Target, the DUF6876 domain-containing protein from Bacteria: MEQKEQLTPTQILNSLHGFIGSEQFYRIYPNVIITEGVKFLCDQANCFWLIDCIYSYQTIKKVAVETFQVIDLTVDLANHTGLIVVTDGNEVELMRQELEFTDFPLSQIRLYYTDSTVLLPREY
Starting binder, a 67-residue minibinder: QSLEELKKQVFQLAKTLYKLAEDEEDLERIKFAVYNMIANSSLTKEEYKEFMKEIKELFEELEKKLQ

This is the structural model for those sequences.
């Protein structure tokens, strides 16, 4: 029965806890690979556009030079707006992007980008 | 996700990146990345042509504002 419906936000979050490493990797762009956990997130939350964003941020020199990047998405679920903040591993902000519209189903998600790979924090 | 939603996301992204660009080399990298994102999308031939026309118009508009 449940296989015919999208997972709820709570079910997605609970499932993410199970991704503590990755055996398979998926190349989206030459310099952007995603883990099994990130692919699960993108499939369930319909958020491959977030991978596109991360890819595009690498065009900015001060972002691209950082070998470890933290991507934090926060979402106002009621108004369908969002904010992406990219920091280095020491909480120094590199850039941010306001999202005038998003239907991302979680109020927040954190991703890492390092070694051309986007990972969930628990997969690092 | 509709073509119009994809366009909004890409236009918004391009606007943000243009504000952060420091020189012409940055702008060329931004345009290349945006073209790759459009090419990586599941679009019909006609949708691709329409999107490419509109994104090139956006880049022209953004470059005028930088002058």
């Amino acid at each position: 029965m449940e296989q015919k419906e999208q997972l709820t936000p709570t079910q997605i979050l609970n499932s993410l806890h199970g991704f503590i490493g990755s055996e398979q990797f998926y190349r989206i762009y030459p310099n952007v690979i995603i883990t099994e956990g990130v692919k699960f997130l993108c499939d369930q939350a319909n958020c491959f556009w977030l991978i596109d964003c991360i890819y595009s941020y690498q065009t900015i020199k001060k972002v691209a030079v950082e070998t470890f990047q933290v991507i934090d998405l926060t979402v106002d679920l009621a108004n369908h707006t969002g904010l992406i903040v990219v920091t280095d591993g020491n909480e120094v902000e590199l850039m941010r992007q306001e999202l005038e519209f998003t239907d991302f189903p979680l109020s927040q998600i954190r991703l890492y980008y390092t070694d051309s790979t986007v990972l969930l924090p628990r997969e690092y | 996700q509709s073509l119009e939603e994809l366009k909004k996301q890409v236009f918004q992204l391009a606007k943000t990146l243009y504000k952060l660009a420091e020189d012409e080399e940055d702008l060329e990298r931004i345009k290349f990345a945006v073209y790759n994102m459009i090419a990586n999308s599941s679009l019909t031939k006609e949708e691709y042509k329409e999107f490419m026309k509109e994104i090139k118009e956006l880049f022209e508009e953004l470059e005028k504002k930088l002058q």

Every structure and every effect on binding described here comes out of a prediction model; none has been measured in a laboratory.

### R29A

Q: Arg29 lies in helix 2 of the binder. R29A trims its long, positively charged side chain to a single methyl group. What does that do to the modelled interaction?

A: Next to nothing: predicted binding is about the same, and the parent sequence stays as it is. In the parent sequence, the side chain of Arg29 hydrogen-bonds to the backbone of the target's Thr59 and rests against Thr59 and Lys61. Ala29 keeps only the contact with Thr59. Arg29 also places its positive charge close to that of Lys61, so losing this repulsion may roughly pay for the lost contacts.

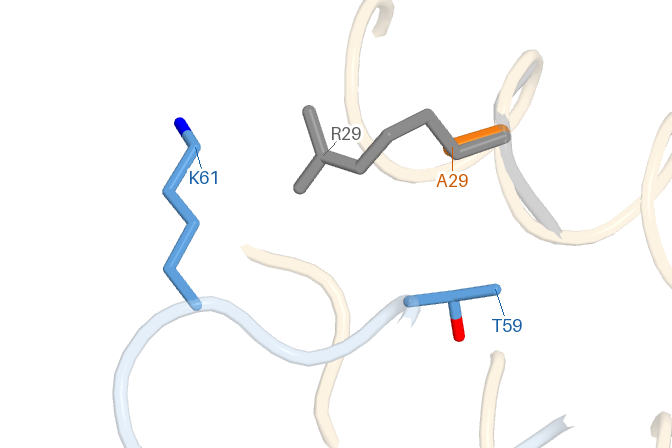
Close-up of R29A, with the old side chain in gray, the new one in orange and the target's Thr59 and Lys61 in blue. These views use one predicted model apiece and draw its polar contacts as dashes; a bond that most other predictions lack is treated as absent in the text.

### R29P

Q: The same helix 2 position now receives proline, through the change R29P. Does it behave like alanine?

A: No. The predicted effect is strongly negative, and the parent sequence is kept. The model no longer settles on a reliable placement for the binder, so there are no new contacts to read. Since alanine is tolerated here, losing the arginine side chain is an unlikely cause. The likelier one is proline itself, which fits poorly inside a helix because its backbone nitrogen has no hydrogen to offer.

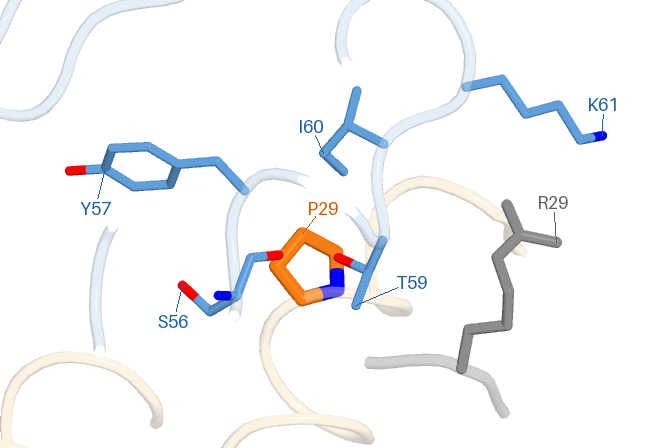
Close-up of R29P, with the variant laid onto the earlier design's pose and the target's Ser56, Tyr57, Thr59, Ile60 and Lys61 drawn.

### D26E

Q: Asp26 is also in helix 2, one turn before Arg29. D26E keeps the negative charge and lengthens the side chain by one carbon. Is the extra reach useful?

A: Predicted binding is essentially unchanged, so the parent sequence carries on. Asp26 forms a salt bridge with the target's Lys61. Glu26 instead hydrogen-bonds through its side chain to the backbone of Lys61 and rests against that residue, while the neighbouring binder residue Glu25 picks up a salt bridge with Lys61. Arg29 no longer sits close to Lys61. The negative charge around Lys61 is preserved, which probably explains the even result.

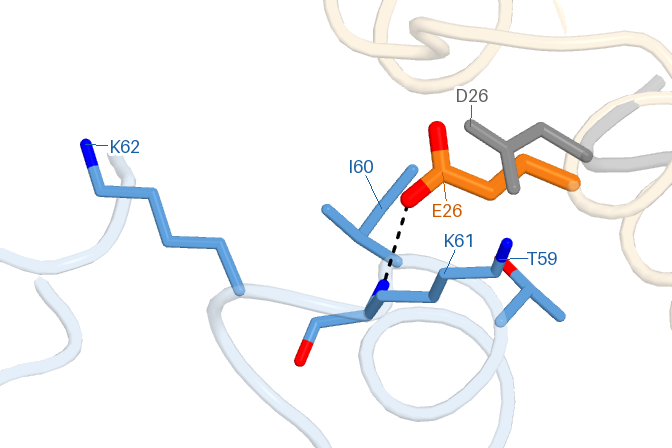
Close-up of D26E, with the target's Thr59, Ile60, Lys61 and Lys62 drawn.

### L13K

Q: Leu13 sits in helix 1. L13K swaps a greasy side chain for a long, positively charged one. Can the target accommodate it?

A: The modelled interaction gets much weaker, and the variant is set aside. Leu13 packs against the target's Ser56 and Tyr57; Lys13 turns up against Asp52 and Cys53 instead. The binder's Gln12 also loses its contact with Glu100. Lysine lands near an acidic residue, Asp52, but the model shows no salt bridge. A plausible reason for the loss is that a charged group is costly to bury where a greasy one had been.

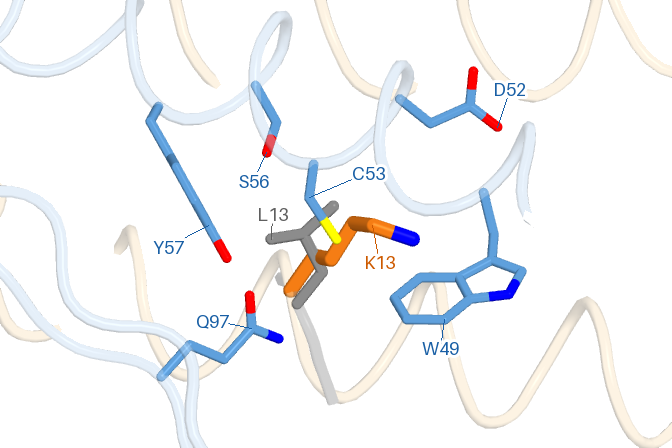
Close-up of L13K, with the target's Trp49, Asp52, Cys53, Ser56, Tyr57 and Gln97 drawn.

### R29E

Q: Back at position 29, R29E reverses the charge from positive to negative. With a lysine on the target nearby, what would you expect?

A: Predicted binding is far weaker, and the parent sequence remains in place. The contacts of Arg29 with Thr59 and Lys61 vanish, and Glu29 makes no lasting contact with the target. The contacts do not fully explain this. Alanine also gives up most of what arginine does, at no clear cost, and opposite charges should attract.

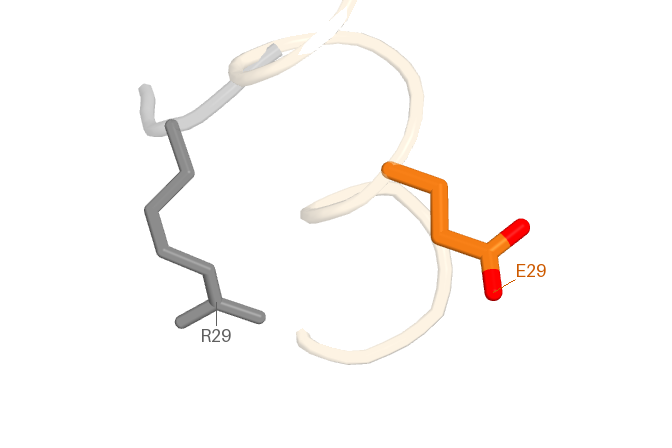
Close-up of R29E, with the old binder laid onto the new pose; no target residue is close enough to be drawn.

### L17I

Q: Leu17 is in helix 1, one turn after Leu13. L17I replaces it with a side chain of the same size and greasiness, but branched closer to the backbone. Is that a neutral swap?

A: Far from it: the predicted effect is strongly negative, and leucine stays. In the parent sequence, Leu17 packs against the target's Ser56, Tyr57 and Ile60. With Ile17, the model finds no dependable way to dock the binder. Size and polarity hardly differ, so the shape of the side chain is the likeliest culprit.

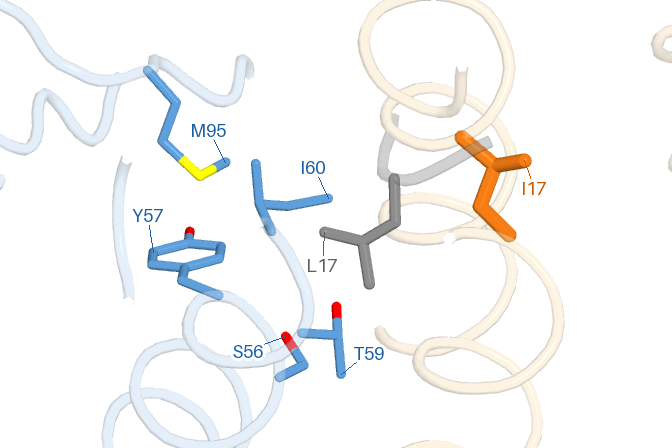
Close-up of L17I, with the variant laid onto the earlier design's pose and the target's Ser56, Tyr57, Thr59, Ile60 and Met95 drawn.

### A21V

Q: Ala21 is in the loop between the two helices. A21V adds two methyl groups. Do they fill a gap or get in the way?

A: The modelled interaction weakens greatly, and the change is not kept. Ala21 only grazes the target's Ile60, and with Val21 no trustworthy pose emerges. So little contact is at stake that lost contact can't be the reason; the added bulk may simply not fit in this tight turn.

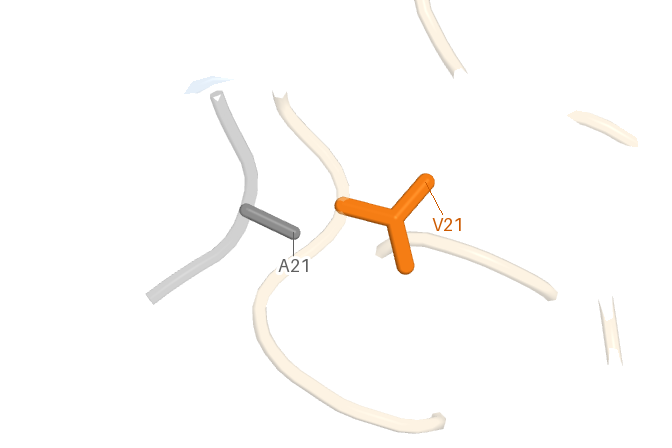
Close-up of A21V; no target residue is close enough to be drawn.

### D26N

Q: D26N returns to helix 2 and keeps the shape of Asp26 almost exactly while removing its charge. Does the charge matter?

A: It seems to, as predicted binding is weaker and the parent sequence is retained. The salt bridge with Lys61 disappears. Asn26 hydrogen-bonds through its side chain to the backbone of Thr59, while Arg29 loses its own hydrogen bond there and its packing on Thr59 and Lys61. The binder's Glu22 does gain a contact with Lys61. Glutamate at 26 holds level and asparagine does not, which suggests that a negative charge near Lys61 is worth having.

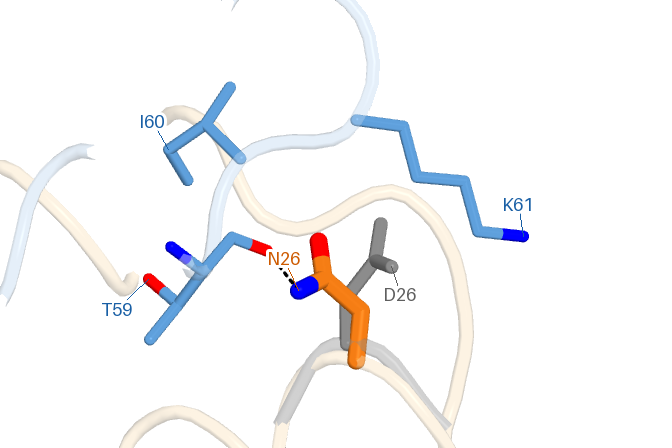
Close-up of D26N, with the target's Thr59, Ile60 and Lys61 drawn.

### I30M and N36L

Q: This variant makes two changes in helix 2: I30M, one greasy residue for another, and N36L, a polar residue for a greasy one. What do they do together?

A: Together they make predicted binding much weaker, so neither is carried forward. Position 30 brushes the target lightly before and after. Asn36 hydrogen-bonds to Tyr55 and packs on it; Leu36 packs on Tyr29 and Tyr55 but can't form that bond. Elsewhere, Asp26 gains contact with Ile60 and Arg29 loses contact with Lys61. The missing hydrogen bond may contribute, but the pair can't be separated.

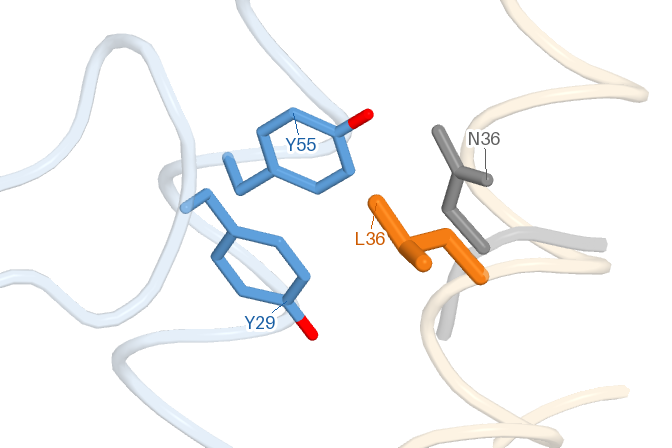
Close-up of N36L, with the target's Tyr29 and Tyr55 drawn.

### Q12N and L13I

Q: Two neighbours in helix 1 change at once: Q12N shortens a polar side chain, and L13I reshapes a greasy one. Gain or loss?

A: The predicted effect is positive, and this variant becomes the new parent sequence. The contacts don't explain why. Gln12 hydrogen-bonds to the backbone of Glu98 and Glu100 and packs on Glu100, whereas Asn12 only skims Gln97, Glu98 and Leu99. Leu13 packs on Ser56 and Tyr57, Ile13 on Cys53. The salt bridge from Asp26 to Lys61 is lost too, and Arg29 moves off Lys61. Position 13 does stay greasy, unlike in L13K, but the credit can't be divided between the two changes.

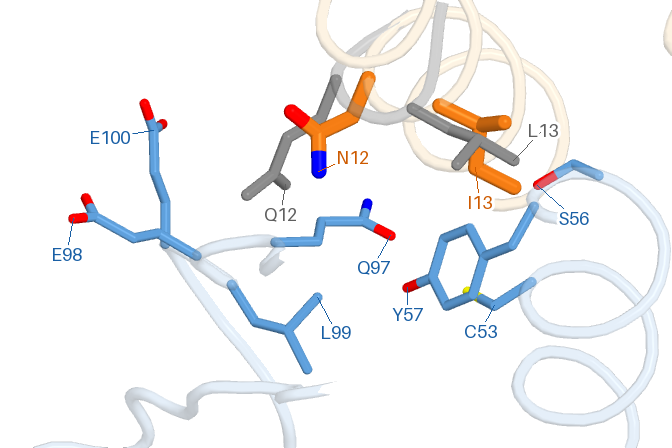
Close-up of Q12N and L13I, with the target's Cys53, Ser56, Tyr57, Gln97, Glu98, Leu99 and Glu100 drawn.

### Q9H

Q: Gln9 sits in helix 1, one turn before Ile13. Q9H puts an aromatic ring in its place. How does the target respond?

A: The modelled interaction gets stronger, and His9 joins the parent sequence. Gln9 packs on the target's Trp49. His9 keeps that contact and adds a hydrogen bond to Asp52. A flat ring that can also hydrogen-bond probably suits a spot between an aromatic residue and an acidic one.

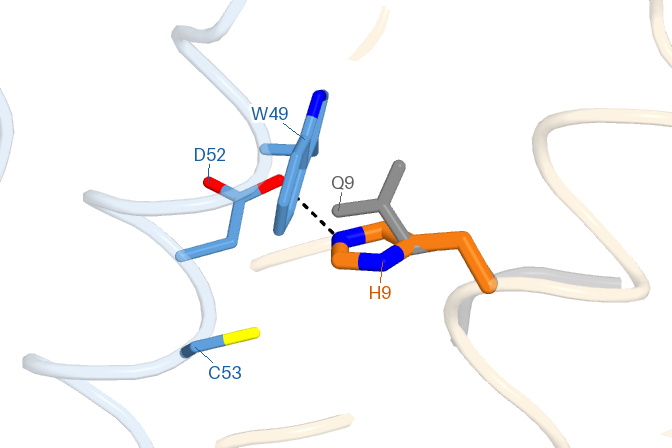
Close-up of Q9H, with the target's Trp49, Asp52 and Cys53 drawn.

### N12D

Q: N12D gives the helix 1 residue Asn12 a negative charge with almost no change in size. Does it help?

A: It makes no real difference to predicted binding, and asparagine stays. In the current parent sequence, the side chain of Asn12 hydrogen-bonds to the backbone of Glu98. Asp12 loses that bond and merely skims Gln97. The bond therefore appears to be worth little here.

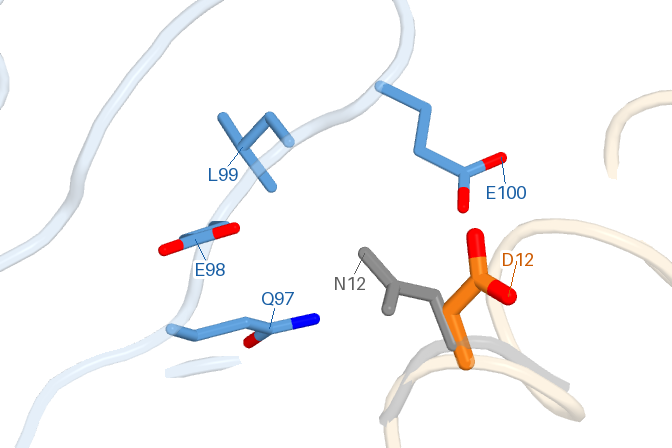
Close-up of N12D, with the target's Gln97, Glu98, Leu99 and Glu100 drawn.

### M37I

Q: Met37 is in helix 2. M37I trades a long, flexible greasy side chain for a more compact, branched one. Is reach or compactness favoured?

A: Compactness, it seems: predicted binding is stronger, and Ile37 enters the parent sequence. Met37 packs on Tyr29, Asp52, Tyr55 and Ser56; Ile37 keeps all of these but Ser56. Ile13 gains contact with Asp52, while Leu17 loses Tyr57. The contacts alone don't account for the gain, though a stiffer side chain may lose less freedom on binding.

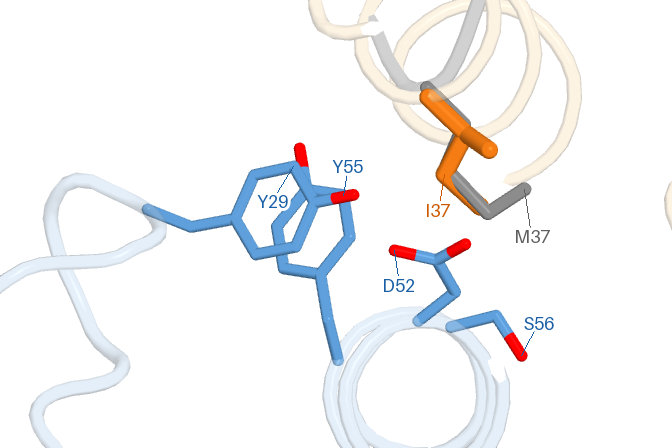
Close-up of M37I, with the target's Tyr29, Asp52, Tyr55 and Ser56 drawn.

### Q1M and L20I

Q: Here Q1M places a greasy residue at the very start of the chain, and L20I reshapes a leucine near the end of helix 1. Does the pair add anything?

A: Predicted binding holds level, so the parent sequence is unchanged. Gln1 has no lasting contact, while Met1 reaches Trp49. Position 20 packs on Ile60 and Met95 either way. Leu17 also gains Met95, and Asp26 gains contact with Ile60 and a side-chain hydrogen bond to the backbone of Lys61. These extra contacts bring no predicted benefit, and the contacts don't show why.

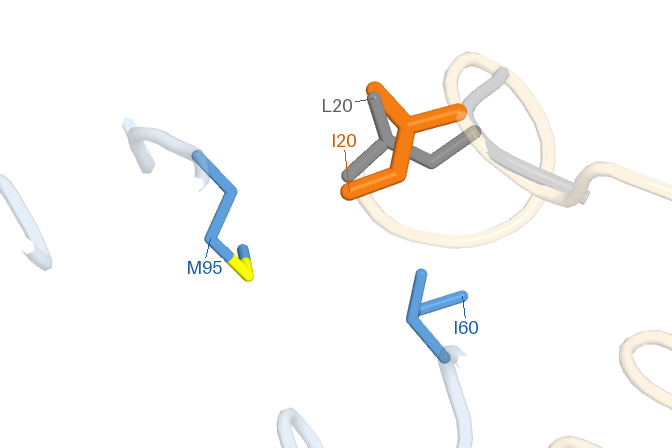
Close-up of L20I, with the target's Ile60 and Met95 drawn.

### L17N

Q: Position 17 in helix 1 comes up again, this time with a polar side chain: L17N. Could new hydrogen bonds replace greasy contact?

A: Not by this prediction: the modelled interaction gets weaker, and Leu17 is kept. Leu17 packs on Ser56 and Ile60. Asn17 hydrogen-bonds to both the backbone and the side chain of Ser56 and still touches Ile60. The new bonds don't make up for the loss, probably because a polar group is a poor partner for greasy Ile60.

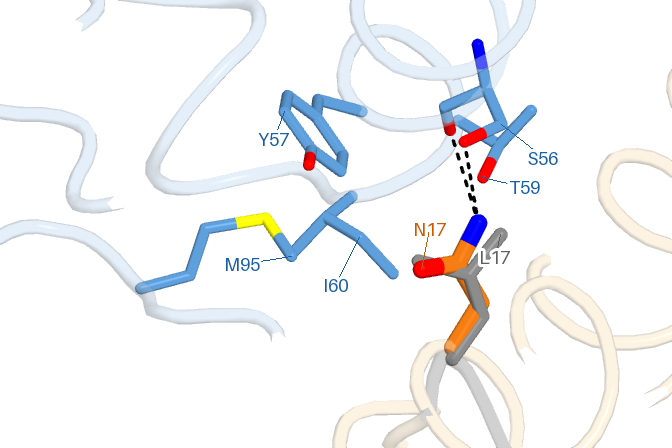
Close-up of L17N, with the target's Ser56, Tyr57, Thr59, Ile60 and Met95 drawn.

### K8R and R29A

Q: K8R, in helix 1, swaps one positive charge for another, and R29A, in helix 2, removes one. Where does the pair end up?

A: Level with the parent sequence, which therefore stands. Lys8 has no lasting contact, and Arg8 only skims the target's Phe101. Arg29 gives up its hydrogen bond to the backbone of Thr59, while Ala29 still packs on Thr59. As with R29A alone, relief from the nearby charge of Lys61 may offset what is lost.

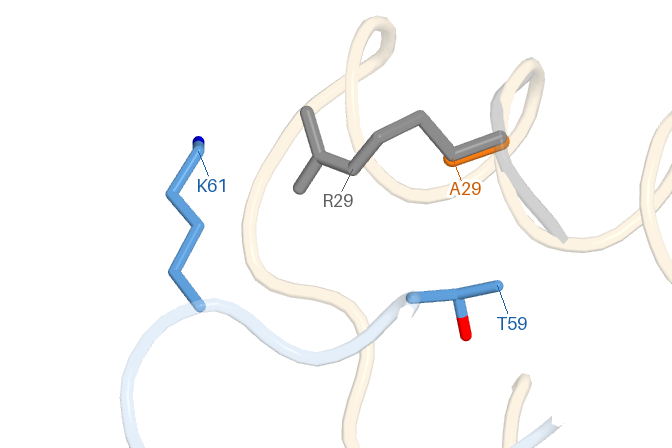
Close-up of R29A, with the target's Thr59 and Lys61 drawn.

### The final design

The best design overall is the parent sequence that includes Q12N, L13I, Q9H and M37I. Its predicted binding is far stronger than that of the starting binder.

Final binder: QSLEELKKHVFNIAKTLYKLAEDEEDLERIKFAVYNIIANSSLTKEEYKEFMKEIKELFEELEKKLQ

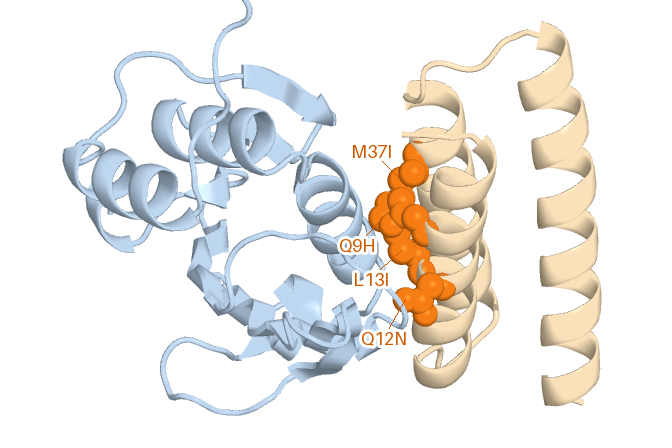
The whole final complex, with the target in pale blue, the binder in pale orange and the side chains that differ from the start shown as orange spheres.

### What this target wants from a binder

Q: Which positions carry the interface, and what does each need?

A: The predictions favor a greasy core from helix 1. Position 17 wants leucine specifically, against Ser56 and Ile60; both isoleucine and asparagine do worse. Position 13 should stay greasy: lysine fails badly, while isoleucine is part of a successful pair. Leucine at 20 meets Ile60 and Met95, and isoleucine looks acceptable there, though it was tried only alongside Q1M. At position 9, histidine suits Trp49 and Asp52. In helix 2, isoleucine at 37 fits beside Tyr29, Asp52 and Tyr55. Asparagine at 36, bonded to Tyr55, looks worth keeping, though its replacement was tested only with I30M.

Q: What about charge, and what should be avoided?

A: Near Lys61, the predictions favor a negative charge at position 26, as either aspartate or glutamate. Position 29 accepts arginine or alanine, but not proline or glutamate. Position 12 is forgiving, with asparagine and aspartate level. Avoid bulk at Ala21 in the loop, a charged side chain at 13, and anything but leucine at 17 without good reason. Extra contacts are no guarantee either: several variants gain them without any predicted improvement.